Scientist: The target is a DUF4440 domain-containing protein from Micrococcales, possibly just one domain of it. Its site combines a helical surface with neighboring loops.

The target sequence is: MKYGRDEIEWEELRAAARRCLIELAEDQVITDYSSLNRRLVDDTGFAPFDFNLDRDRAAIGALLGEISRESYADCGVMLSVLVTHRGGTDEGAGFYRLATDLGALPARPSPAQKDTFMSDQVMRSWDLYRRR

The starting 90-residue minibinder is: MKEEARELLEELEEIHSYLKNTDDMEEVDRRLSRFLKKALKLVRRIGNEKKKEAAEGVEFGQRIARSYKGFRDAILIILKIARRILKEML

Predicted complex (target, then binder):
Amino acid sequence: MKYGRDEIEWEELRAAARRCLIELAEDQVITDYSSLNRRLVDDTGFAPFDFNLDRDRAAIGALLGEISRESYADCGVMLSVLVTHRGGTDEGAGFYRLATDLGALPARPSPAQKDTFMSDQVMRSWDLYRRR
Amino acid sequence: MKEEARELLEELEEIHSYLKNTDDMEEVDRRLSRFLKKALKLVRRIGNEKKKEAAEGVEFGQRIARSYKGFRDAILIILKIARRILKEML
């Protein structure tokens, strides 16, 4: 049981989210949490995350973190970089914390180091899955 | 230096607005290139450690702009970086 979802539902959501992130990389775009959420409902039929609930904000962060931990180990790219909120809340704190845990980003990174890392990860994911 | 940063922030927001309303990505890329050159000249006049970080950020933006010409989401990333750098000068 993870964040109120059983293991099978969680694994299906994770697989669907991973496929969505790869498609974003192939199309060389980024998305936001609301769009990802709608896509997951469309693809799986499971209940959407309710971002008014702390549990569900933590849940989607953990889901994306699992995907990025795997993709970083496999190819040096955190695929969750493609999900962001431009000029919004601190939705990226978990992303940078995971990057630090993985050794991809130094401890206590400066704003410039975060911007460079985020941008580089976006470009690497787009390049890795380029359809040419 | 603050007034120059304000003027560049105005230019940045004009580019962002133009990006939202145009299909002419060659003109967006031209405006972006001119803007980034001006921003680099301004940040290089900072006389401390923040000069190095700011210049590196603008130079990174220039590299993205060259590698991803015509990519709207790449341009949005560049504008985000530049906006943070310029606002820190205010």

Colleague: Every structure and binding outcome here is predicted rather than measured. Mutations are always in the binder, and each trial is compared with the parent, the best design so far.

Scientist: The first trial is I77Y. In helix 4, I77 rests against target S119 and V122. What happens?

Colleague: It is a predicted loss, and the model cannot place the binder reliably. Tyrosine may be too bulky here.

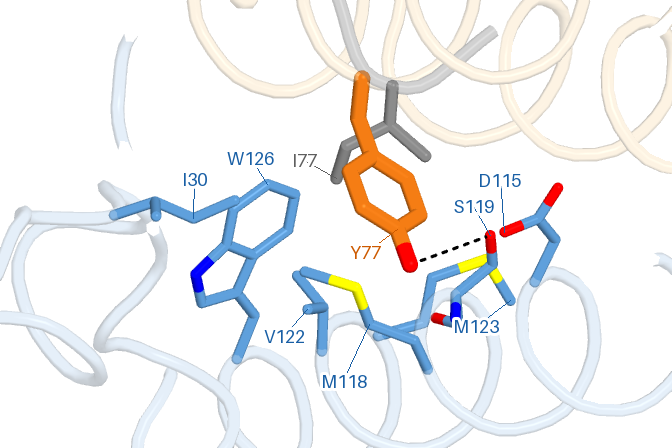
I77Y near target S119 and V122, with the old side chain gray, the new orange and target residues blue. These views use one predicted model apiece and draw its polar contacts as dashes; a bond that most other predictions lack is treated as absent in the text.

Scientist: And F60Y/R84M? F60, in helix 3, touches target S119; R84, in helix 4, meets target P111 and A112 and salt-bridges target D115.

Colleague: The pair is predicted to diminish binding. No clear arrangement emerges. Losing the salt bridge could matter, but the mutations are not separated here.

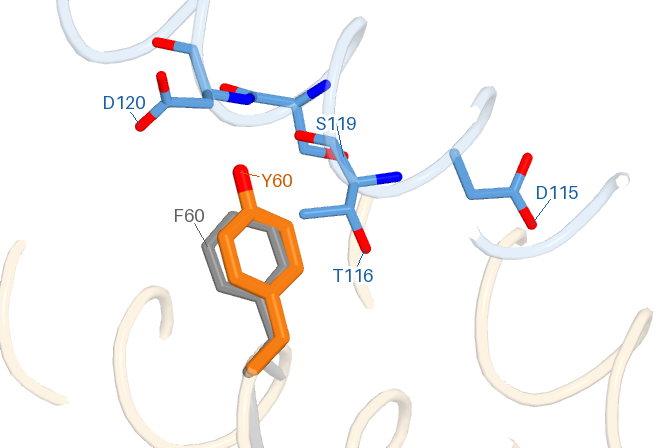
F60Y laid onto the parent's pose, near target S119 and D120.

Scientist: Loop residue Y68 lies against target M123 and W126. What about Y68M?

Colleague: It is less likely to bind, by the model, and its placement is uncertain. Those target residues may prefer a broad aromatic ring.

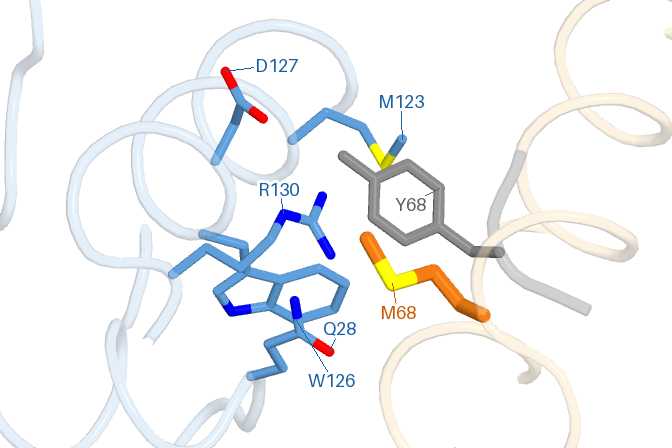
Y68M near target M123 and W126.

Scientist: D73M/L76D changes helix 4. D73 contacts target V29, I30 and W126, hydrogen-bonding to the I30 backbone; L76 has no steady partner.

Colleague: That is predicted to be damaging, with no dependable pose. Methionine cannot reproduce that bond, and aspartate at 76 might weaken the helix.

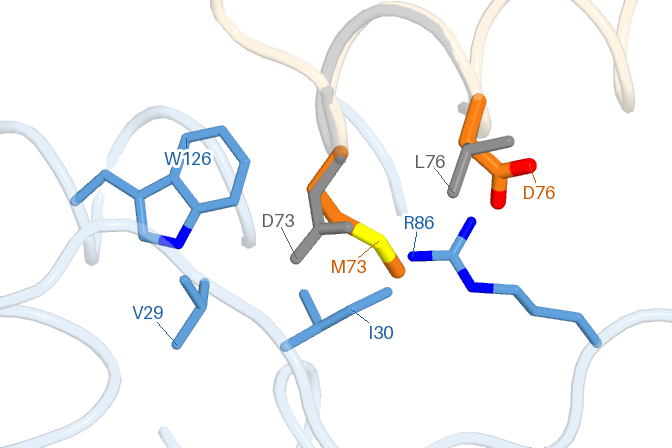
D73M/L76D laid onto the parent's pose, near target V29, I30 and W126.

Scientist: What if D73E puts a different acid beside target I30?

Colleague: Again a predicted loss, without a settled position on the target. The charge is unchanged, so aspartate's shorter reach probably matters.

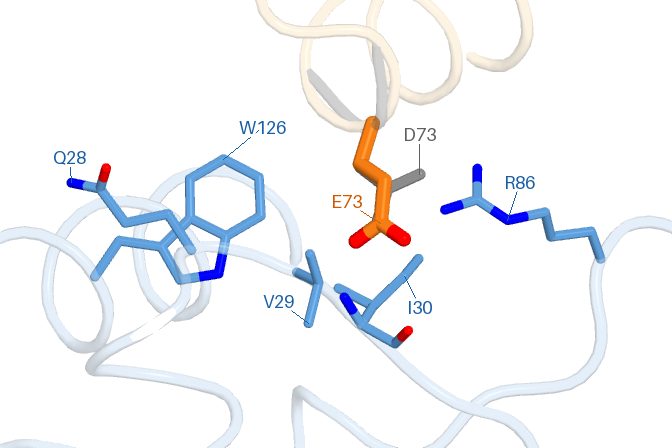
D73E laid onto the parent's pose, near target V29 and I30.

Scientist: In the binder's loop, F71 leans on target Q28. How does F71N fare?

Colleague: It brings a large predicted gain and becomes the parent. N71 hydrogen-bonds to the backbone of target Q28 and contacts target W126. A compact amide seems to suit that exposed backbone.

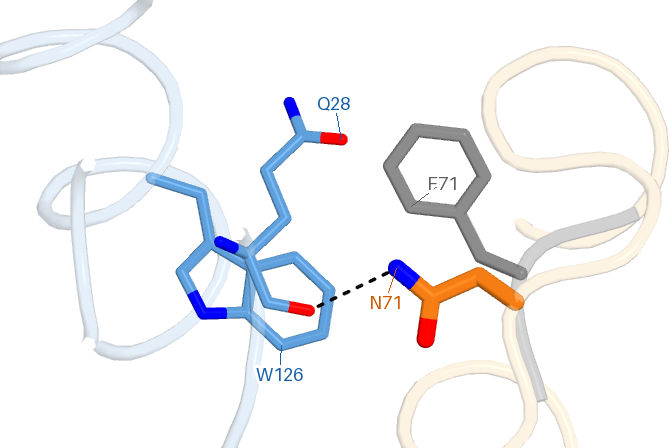
F71N near target Q28 and W126.

Scientist: Next is D73F/K80S. D73 bonds to target I30. K80, in helix 4, now touches target T89 and M118, bonds to the T89 backbone and salt-bridges target D115.

Colleague: Together they are predicted to diminish binding. The binder sits differently: F73 meets target T84, H85 and M118 and makes a backbone hydrogen bond with target E91, while S80 bonds to target D115's backbone. The original polar contacts probably help set the orientation.

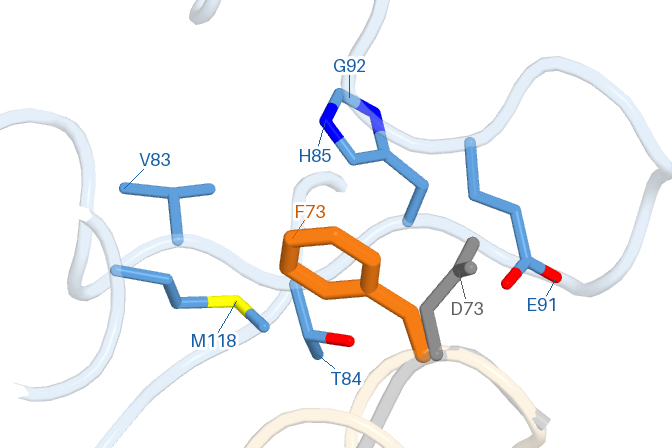
D73F near target T84, H85, E91 and M118, with the parent laid onto the new pose.

Scientist: What about N71R, replacing the asparagine against target Q28 and W126?

Colleague: A predicted loss. R71 hydrogen-bonds to target Q28 and the backbone of target D27 but leaves target W126, and binder E53 and R84 lose target A112. The longer chain may unsettle the fit.

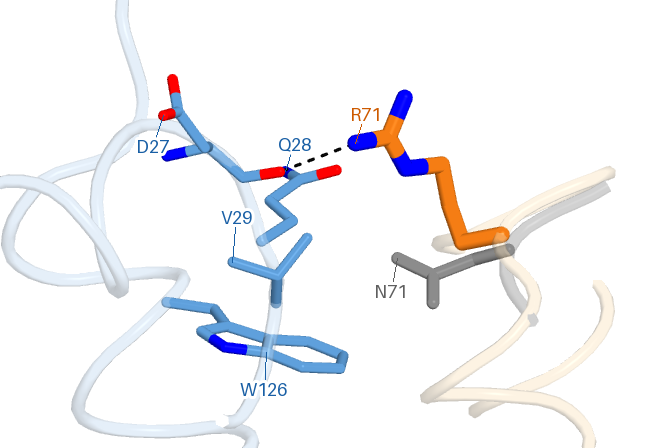
N71R near target D27, Q28 and W126.

Scientist: L76 only grazes target T89. What does L76A do?

Colleague: Predicted binding is about level, so the parent stays. Alanine grazes the same residue, suggesting leucine's bulk adds little.

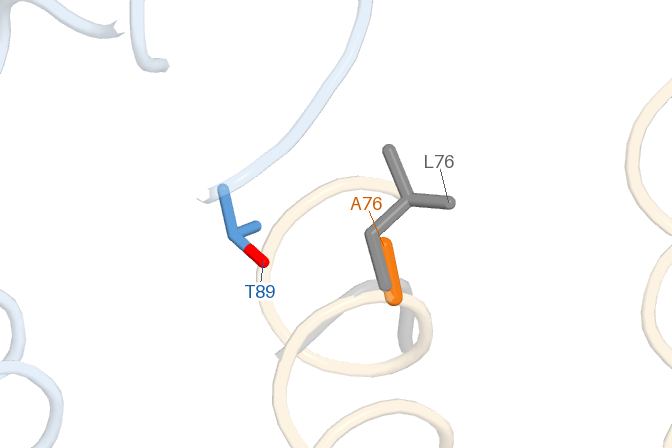
L76A near target T89.

Scientist: And I81H? In helix 4, I81 lightly brushes target D115 and S119.

Colleague: It is predicted to be severely damaging. H81 presses on target D115 and bonds to its backbone, but the binder shifts, separating I77 from target S119 and K80 from target M118. There may be too little room for a ring.

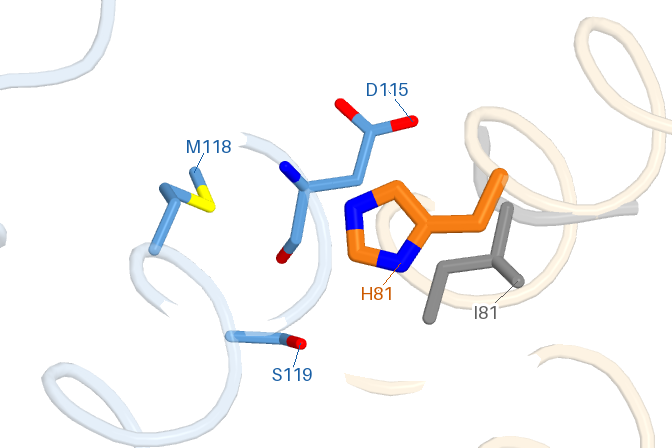
I81H near target D115, M118 and S119.

Scientist: In F60Y/K69R, F60 touches target S119, while loop residue K69 has no regular target contact. The result?

Colleague: The pair is predicted to boost binding, and both carry forward. Y60 keeps that contact and hydrogen-bonds to target D120's side chain and backbone; R69 remains unengaged. That points toward tyrosine, though neither mutation is isolated.

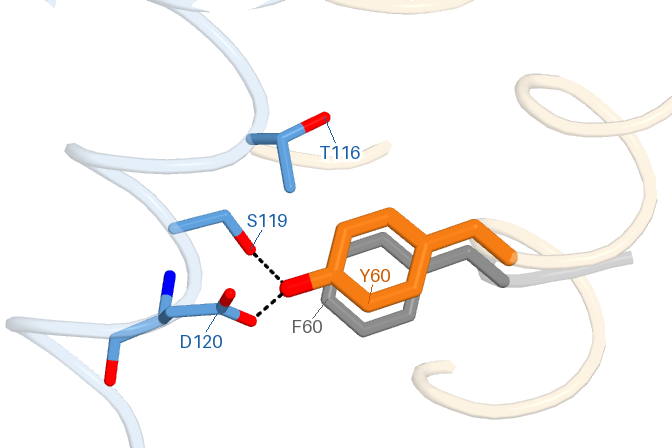
F60Y near target S119 and D120.

Scientist: Then Y60K replaces that tyrosine beside target S119 and D120.

Colleague: This is predicted to be advantageous and gives the new parent. K60 salt-bridges target D120, although binder K80 loses its bond to target T89's backbone. Charge pairing is one possible contributor, but this comparison cannot establish it.

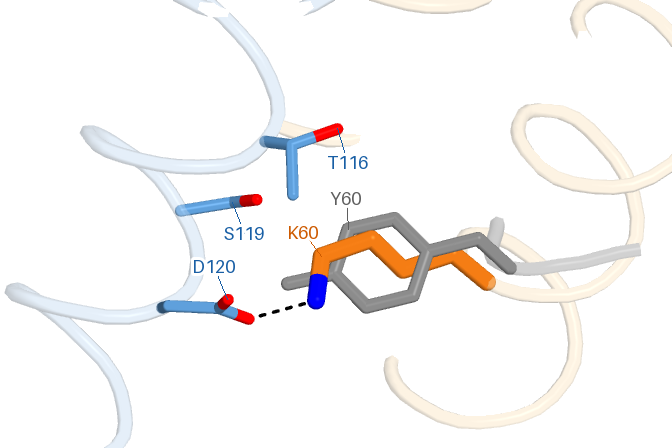
Y60K near target S119 and D120.

Scientist: K60E reverses the charge facing target D120. What follows?

Colleague: Predicted binding hardly changes, and K60 stays. E60 sits near the like-charged target D120, so the salt bridge appears dispensable. The contacts do not explain this tolerance.

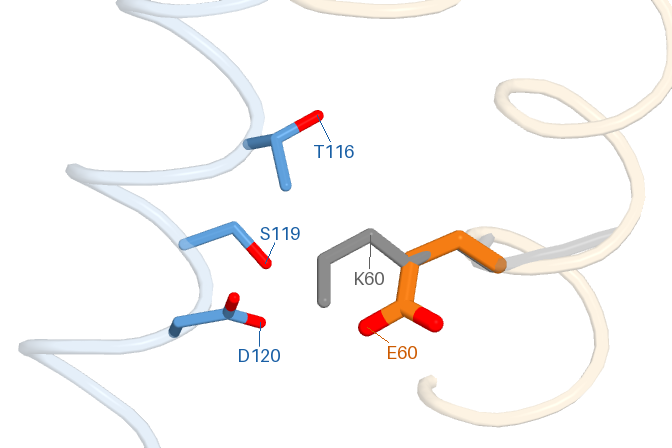
K60E near target S119 and D120.

Scientist: How about K60R/A74V? K60 pairs with target D120, and A74, in helix 4, sits against target W126.

Colleague: That variant is less likely to bind, by the model. R60 hydrogen-bonds to target S119 instead, V74 still touches target W126, and binder I77 loses target S119. From this trial alone, either mutation could be responsible.

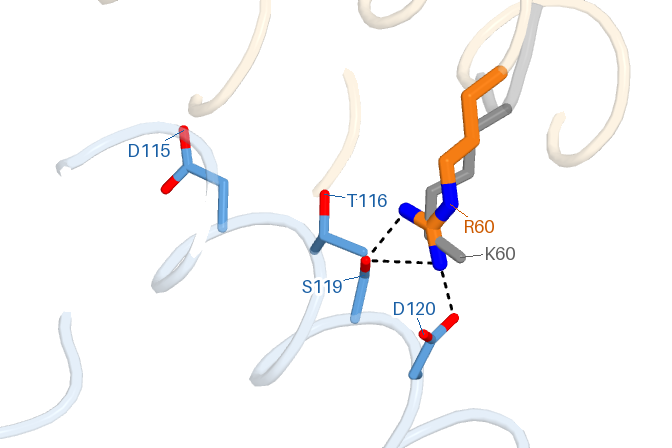
K60R near target S119 and D120.

Scientist: K52E/K87R alters helices 3 and 4, where neither lysine consistently meets the target.

Colleague: It is predicted to be tolerated, with no real change, and is not kept. Neither replacement engages the target, which probably explains it.

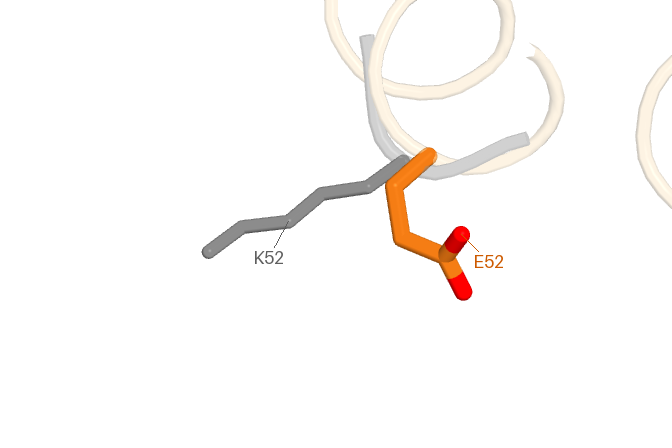
K52E, with no target residue close enough to draw.

Scientist: Y68 now contacts target Q28, M123 and W126. What does Y68P do?

Colleague: It causes a large predicted loss, leaving no trustworthy pose. Proline removes the aromatic surface and may also distort the loop.

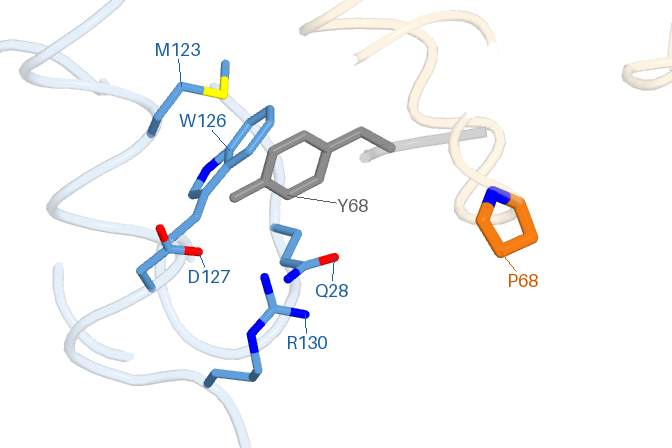
Y68P laid onto the parent's pose, near target Q28, M123 and W126.

Scientist: And I77Q? I77 now nestles among target I30, T89, M118, S119 and V122.

Colleague: The design is far less likely to bind, by the model. Q77 only skims target I30, G88, M118 and S119; binder E53 loses target A112, and binder I81 loses target D115. A polar amide seems poorly suited to this largely hydrophobic patch.

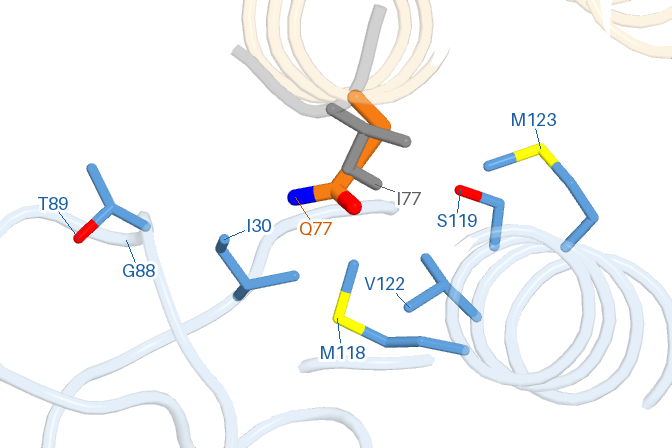
I77Q near target I30, M118, S119 and V122.

Scientist: Y68R/A74F changes neighbors of target W126, with Y68 also touching target Q28 and M123. How does it fare?

Colleague: It is predicted to diminish binding sharply. R68 salt-bridges target D127 and F74 contacts target V122, M123 and W126, but binder I77 and K80 lose target S119 and M118, respectively. Lost tyrosine packing, crowding at 74, or both could be responsible.

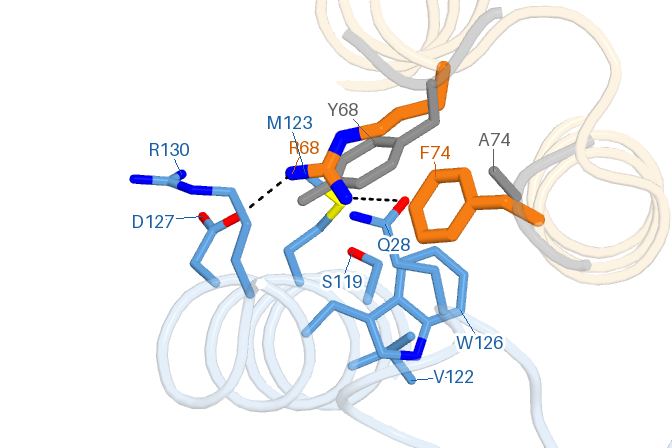
Y68R/A74F near target V122, M123, W126 and D127.

Scientist: What about A74V alone, where alanine meets target W126?

Colleague: A large predicted loss. V74 keeps that contact and binder K60 gains a hydrogen bond to target S119, but binder N71 leaves target W126 and binder I77 leaves target S119. Valine probably props the surfaces apart, which could also account for the K60R/A74V result.

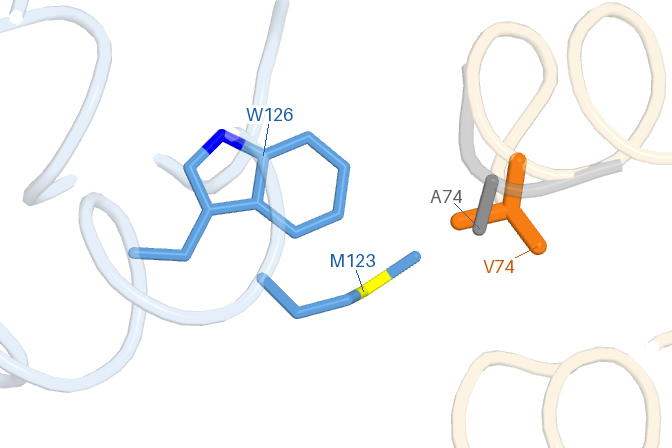
A74V near target M123 and W126.

Scientist: Which design comes out best overall?

Colleague: The one carrying F60K/K69R/N71 in place of F60, K69 and F71, written F60K/K69R/F71N. By the model, it is far more likely to bind than the start, and its interface is confidently predicted.

Its sequence is: MKEEARELLEELEEIHSYLKNTDDMEEVDRRLSRFLKKALKLVRRIGNEKKKEAAEGVEKGQRIARSYRGNRDAILIILKIARRILKEML

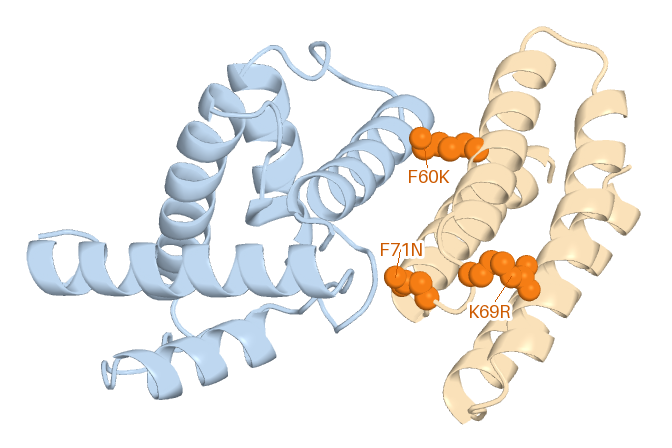
The final complex, with the target pale blue, the binder pale orange and side chains differing from the start as orange spheres.

Scientist: So what does this target want from a binder?

Colleague: The predictions favor a close fit around target W126: aromatic Y68, tiny A74, and short polar N71 and D73, which bond to the backbones of target Q28 and I30. They also favor hydrophobic I77 against target I30, M118 and V122, with isoleucine rather than histidine at binder position 81.

Around that core, binder K80 and R84 pair with target D115, binder I64 covers target M123, and binder E53 meets target A112, though their individual contributions are untested. Binder position 60 accepts lysine or glutamate about equally, while 52, 76 and 87 tolerate the substitutions tried.

The predictions argue against enlarging binder position 74, lengthening 71 or 73, removing the aromatic ring at 68, or putting a bulky or polar side chain at 77. Even a new hydrogen bond or salt bridge can accompany a predicted loss when the surrounding packing slips.